# Substitutions in an antibody Fv against an E2F/DP winged-helix domain

The surface this antibody covers spans a helix, the loop after it, and a second loop and strand near the target's C-terminus. The target is an E2F/DP family winged-helix DNA-binding domain-containing protein from Otomorpha.

Target: THTHTTEPHFAWHYRCDVSLWKLTKRFMELFCMAPDGILDLKEATQKLGTHKRRVYDITNVLFGIDVIQKESANKIKWS

Starting Fv: VH: QVQLQQSGPGLVKPSQTLSLTCTVAGGSISNRNYHWSWIRQPAGKGLEWIGRILILGFAAYNPSLKSRVTISVDTSKNQFSLRLSSVTAEDTAVYYCARDYHVRGSGSDWIDVWGKGTTVTVSS VL: AIRMTQSPSSLSASVGDRVTITCQASQDLKKHVNWYQQKPGKAPKLLIYVASNLHTGVPSRFSGSGFGTDFTFTISSLQPEDIATYYCQQSYTMLFTFGQGTKLEIK

Nothing here is measured: every structure and outcome is a prediction. Binder residues are marked HC (heavy chain) or LC (light chain), and unmarked residues are the target's. Numbering is sequential along each chain. Each variant is compared with the template, the best design so far.

## Variant 1

HC L54R replaces a leucine lying against W78, and LC H32F removes a hydrogen bond to D36. The variant is expected to be a weaker binder. No reliable pose emerges, but charge beside the tryptophan or the missing bond could be responsible.

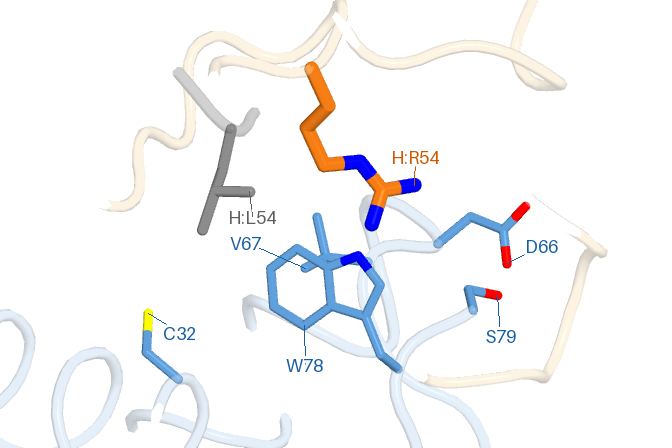
HC L54R (old side chain gray, new orange) near target V67 and W78 (blue). In every panel, a dashed line is a polar contact in that particular model; the description keeps to bonds found in a majority of the models.

## Variant 2

HC A60P alters a contact with C32, LC Y92E one with P35 and D36, and LC M94Q one with F31, C32 and W78. By the score, this is far inferior. The pose is uncertain; plausibly, glutamate repels D36 or proline strains CDR-H2.

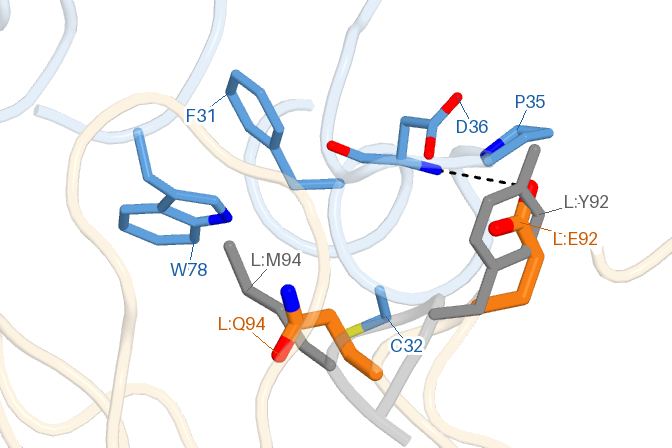
LC Y92E and M94Q with target F31, C32, P35, D36 and W78.

## Variant 3

LC Y92F removes the hydroxyl from a ring resting on P35 and D36, while LC T93I changes the neighbor of M33. Predicted binding is about the same. All these contacts persist, suggesting that the hydroxyl is dispensable.

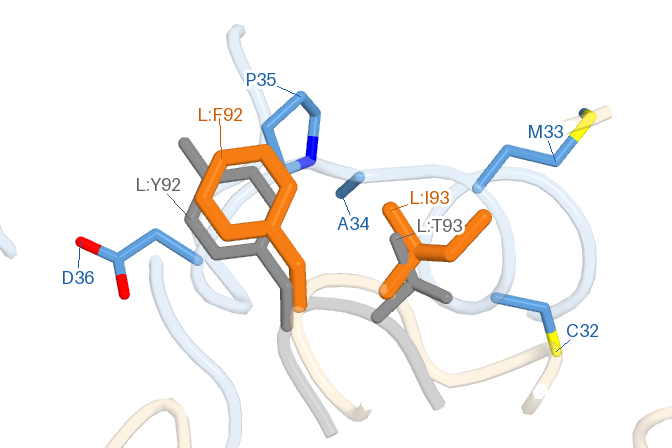
LC Y92F and T93I with target M33, P35 and D36.

## Variant 4

HC L56I reshapes a leucine touching I65, and HC A59F enlarges an alanine grazing C32. The variant ties with the template. The I65 contact goes, as does that of HC F58 with K25, so neither seems essential. The new ring still only grazes C32.

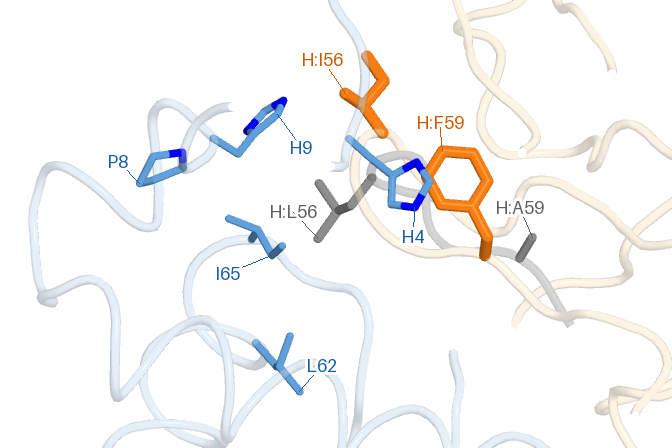
HC L56I and A59F with target H9, L62 and I65.

## Variant 5

HC G107A replaces a glycine skimming K77; LC T93Y and L95I replace residues touching M33 and C32, respectively. Expected binding holds level. Alanine reaches D36, tyrosine spans M33 to P35, and isoleucine adds M33. These gains may be offset as HC A60 leaves C32 and HC K66 loses its E29 salt bridge.

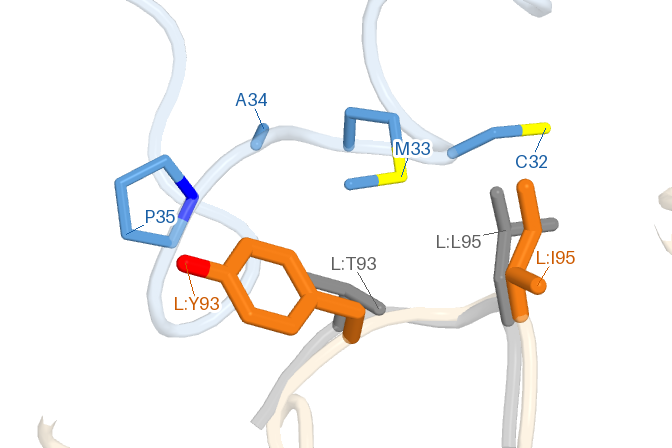
LC T93Y and L95I with target C32 through P35.

## Variant 6

HC L54E changes the leucine on W78, and HC A60M the alanine on C32. A much weaker binder is expected, with no dependable pose. Burying an acid or crowding C32 could each explain it.

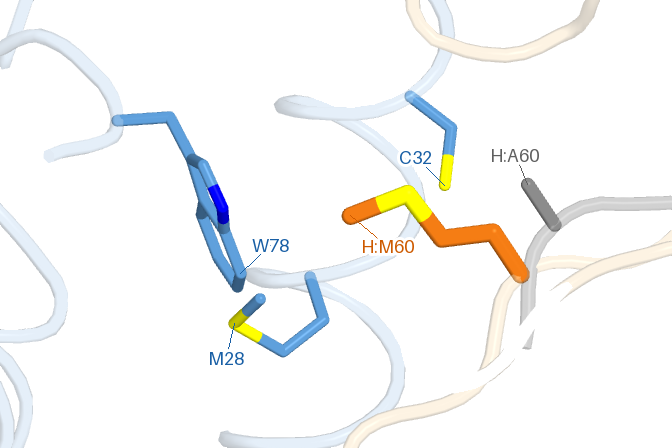
HC A60M with target M28, C32 and W78.

## Variant 7

HC R32L removes an arginine hydrogen-bonded to the backbone of I65 and D66. LC Y92V removes the ring over P35 and D36. The score hardly moves. Leucine makes no lasting contact, while valine keeps P35 and the backbone bond to D36. Both original side chains appear replaceable, though a new HC G105 bond to K77 may compensate.

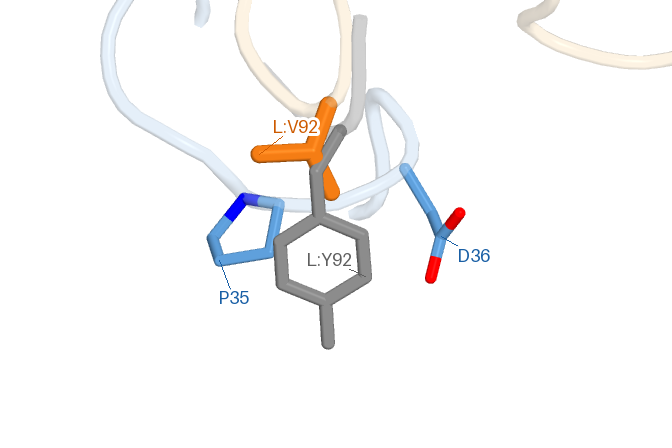
LC Y92V with target P35 and D36.

## Variant 8

HC H35Y enlarges a residue against W78, LC S91H enlarges one without steady target contact, and LC Y92F trims the ring on P35 and D36. The result is far inferior by the score and cannot be placed reliably. Since variant 3 tolerates LC Y92F, crowding from either of the others is the likelier cause.

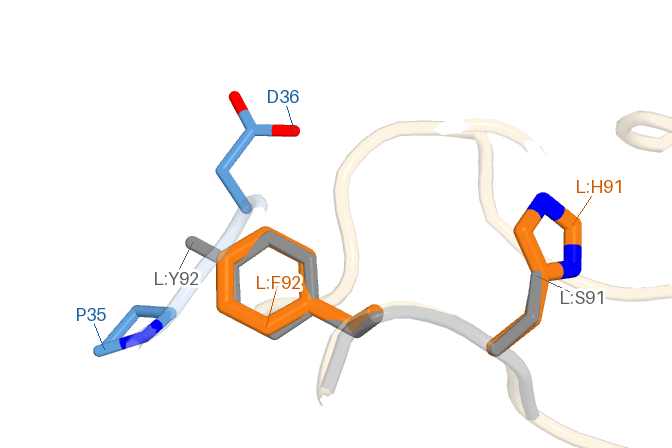
LC Y92F and S91H, overlaid on the template's pose, with target P35 and D36.

## Variant 9

HC L56Y changes the leucine on I65, HC S106G a serine brushing K77, and LC Y92W the ring on P35 and D36. Predicted strength is essentially unchanged. Tyrosine bonds to the I65 backbone and reaches V67, and tryptophan preserves the old ring's contacts. Losses elsewhere, including the LC K30 salt bridge to D36, may cancel the gains.

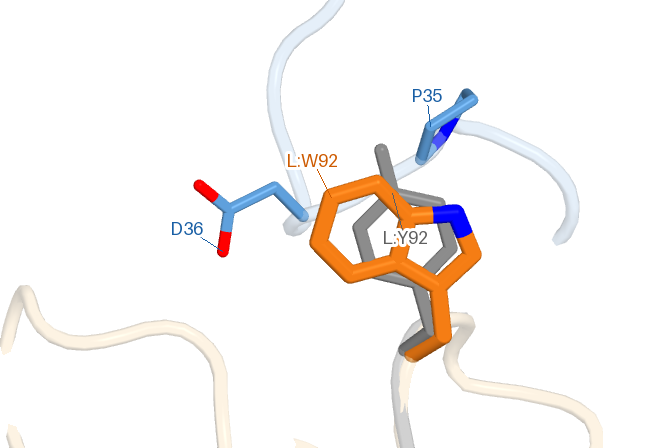
LC Y92W with target P35 and D36.

## Variant 10

HC R32K swaps the arginine bonded to I65 and D66, and LC T93L the threonine on M33. This variant is inferior by the score. Lysine finds no steady partner, and leucine stays on M33. The cost may be indirect, since LC Y92 loses its backbone bond to D36 and HC A60 leaves C32.

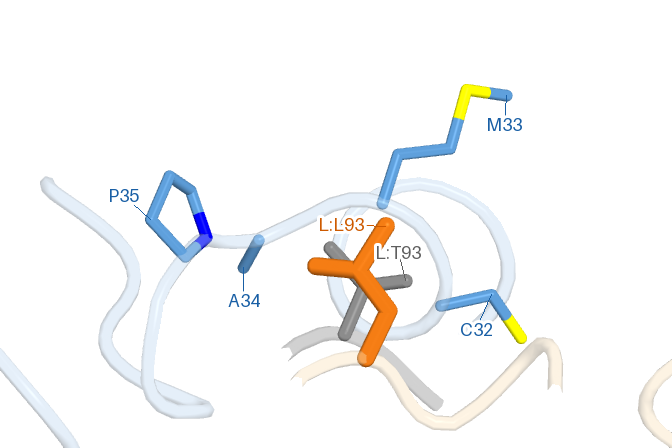
LC T93L with target C32 through P35.

## Variant 11

HC R32G removes that same arginine side chain, HC G57D replaces a glycine grazing P8, and LC M94K replaces the methionine against F31, C32 and W78. The variant is expected to be a stronger binder and becomes the template.

Lysine gives up F31 but keeps the C32 backbone bond and lies against C32 and W78, presumably using its aliphatic stem. Neither new HC residue holds a contact, although HC F58 trades K25 for C32 and HC G105 bonds to K77. No single substitution can be credited.

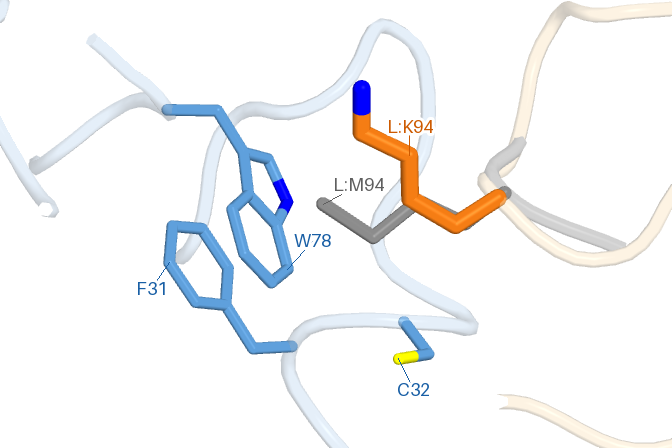
LC M94K with target F31, C32 and W78.

## Variant 12

HC L54F enlarges the leucine on W78, and HC G105T replaces the glycine whose backbone bonds to K77. Weaker binding is predicted. Phenylalanine touches C32 and W78, but HC F58 loses C32, threonine merely brushes K77, and the HC R104 salt bridge to D66 breaks. Extra bulk at either site may displace useful contacts.

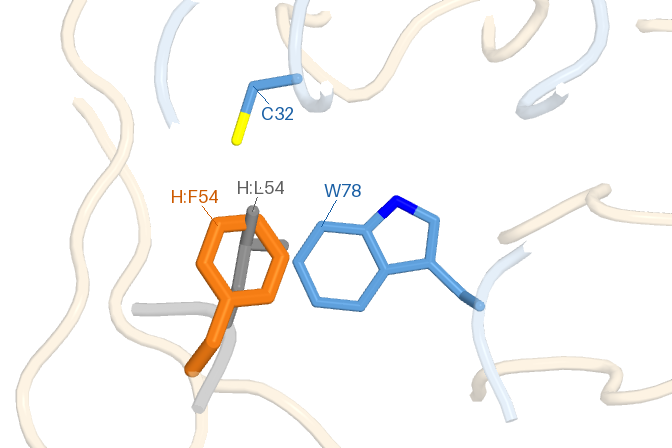
HC L54F with target C32 and W78.

## Variant 13

HC L54E, at the W78 contact, joins LC Y92F and T93I, whose old side chains cover P35, D36 and M33. The combination is far inferior by the score and has no trustworthy pose. The LC pair is neutral on the earlier template (variant 3), which points to glutamate being a poor partner for W78.

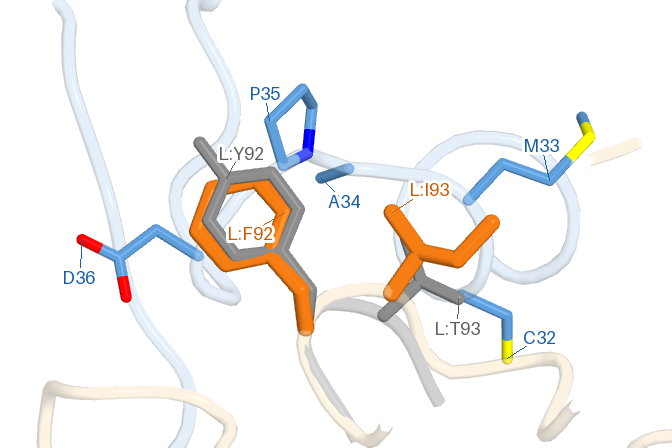
LC Y92F and T93I, overlaid on the template's pose, with target M33, P35 and D36.

## Variant 14

HC S108R replaces a serine with no steady target contact, and LC T93I the threonine on M33. Superior by the score, this is the new template. Isoleucine stays on M33 and arginine finds no stable partner, so the contacts do not explain the gain.

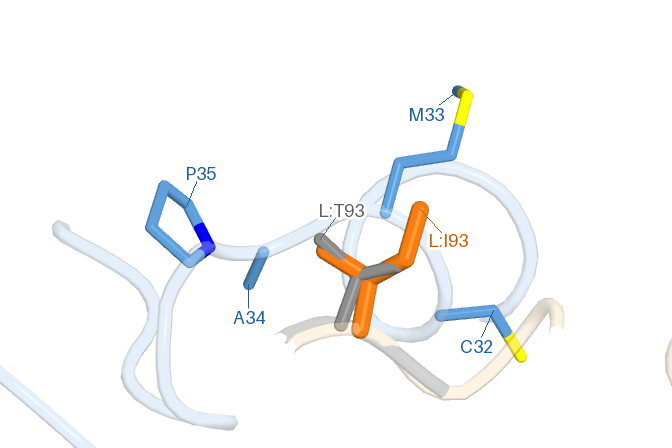
LC T93I with target C32 through P35.

## Variant 15

HC F58G deletes the ring covering M28, E29 and C32, while LC K94Y replaces the lysine against C32 and W78. The variant is expected to be a far weaker binder, and its placement is unresolved. It may uncover the helix, overfill the space beside W78, or both.

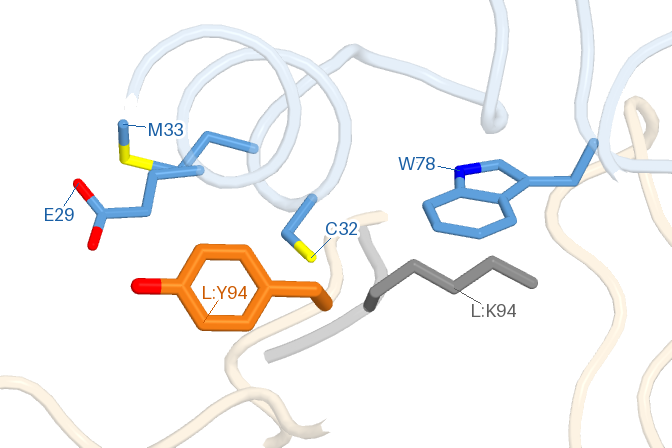
LC K94Y, overlaid on the template's pose, with target C32, M33 and W78.

## Variant 16

HC N33S changes a residue without a steady target partner, and HC G107N a glycine now just reaching D36. A stronger binder is expected, and both substitutions enter the template. Asparagine nestles against D36 and hydrogen-bonds to its side chain and backbone. Serine makes no lasting contact, so the amide is the likelier contributor, though it is not tested alone.

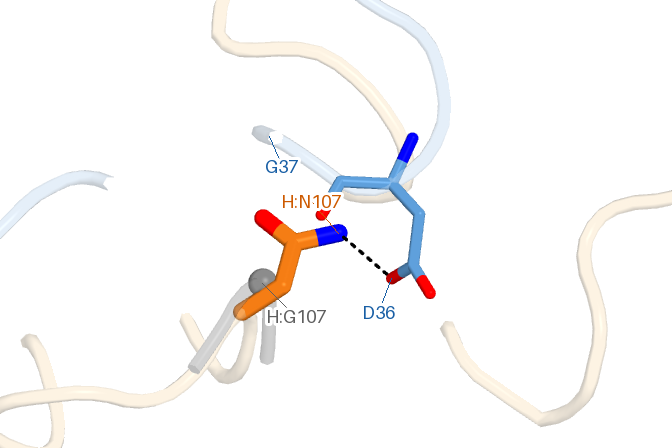
HC G107N with target D36 and G37.

## Variant 17

HC N107G removes the amide bonded to D36, and LC K94M reverts the lysine on C32 and W78. By the score, the variant is far inferior. Methionine regains F31, but the pose shifts and glycine only skims D36 and K77. The lost hydrogen bonds probably matter, although methionine may share the blame.

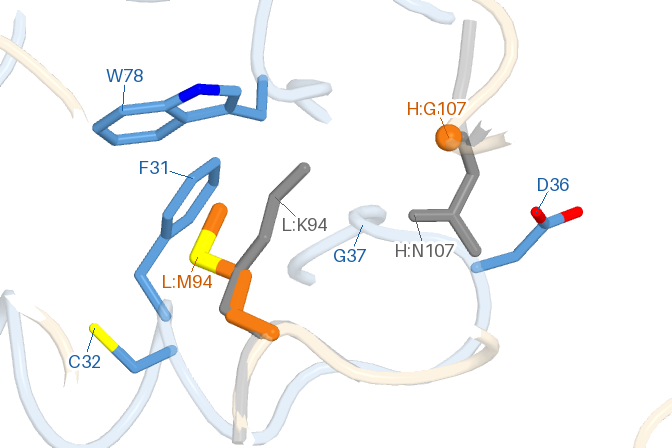
LC K94M and HC N107G with target F31, C32, D36 and W78.

## Variant 18

HC G105N replaces the glycine bonded to K77, HC N107G removes the amide on D36, and LC K30R swaps the lysine salt-bridged to D36. Binding is expected to be weaker. Arginine keeps the salt bridge, and the new asparagine touches K77 and S79 without the backbone bond. Packing apparently cannot replace the lost hydrogen bonds to D36 and K77.

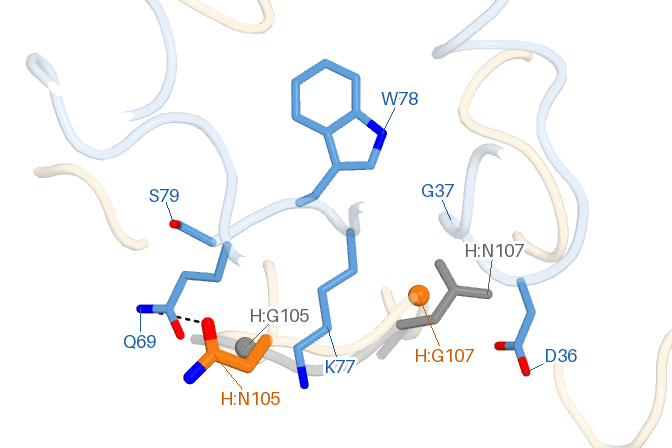
HC G105N and N107G with target D36, K77 and S79.

## The final design and what the target favors

Variant 16 is the best overall and is expected to be a far stronger binder than the start. It carries HC R32G, N33S, G57D, G107N and S108R, plus LC T93I and M94K, and its interface is modelled with confidence.

Final Fv: VH: QVQLQQSGPGLVKPSQTLSLTCTVAGGSISNGSYHWSWIRQPAGKGLEWIGRILILDFAAYNPSLKSRVTISVDTSKNQFSLRLSSVTAEDTAVYYCARDYHVRGSNRDWIDVWGKGTTVTVSS VL: AIRMTQSPSSLSASVGDRVTITCQASQDLKKHVNWYQQKPGKAPKLLIYVASNLHTGVPSRFSGSGFGTDFTFTISSLQPEDIATYYCQQSYIKLFTFGQGTKLEIK

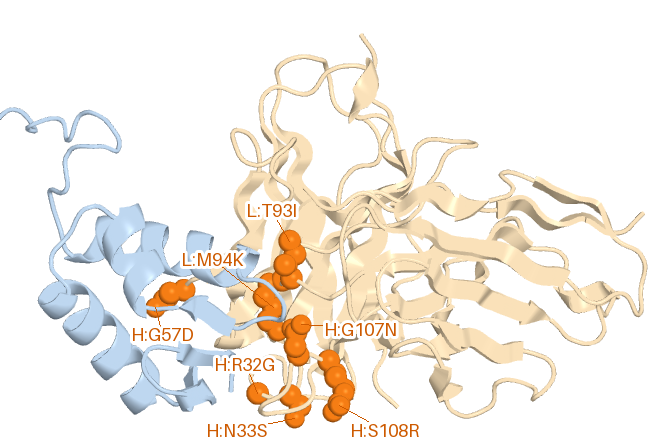
The final complex, with the target pale blue, the binder pale orange and changed side chains as orange spheres.

The predictions favor a snug nonpolar center: leucine at HC 54 against W78, isoleucine at HC 55 on V67, an aromatic ring at HC 58 over the helix, and small HC A60 beside C32. LC K94 suits the space by C32 and W78, while aliphatic LC I93 and L95 cover M33.

Around that center, they favor matched polar groups. D36 takes an amide at HC 107, a cation at LC 30, and hydrogen bonds from LC H32 and the backbone of LC 92, where several hydrophobic side chains are tolerated. Basic HC K66 and R104 pair with target E29 and D66, while HC G105 and H102 bond to target K77 and S79.

They disfavor charge at HC 54 most clearly. On evidence from combined substitutions, also avoid an acid at LC 92, extra bulk at HC 35, HC 60, HC 105 or LC 91, and glycine at HC 58 or HC 107.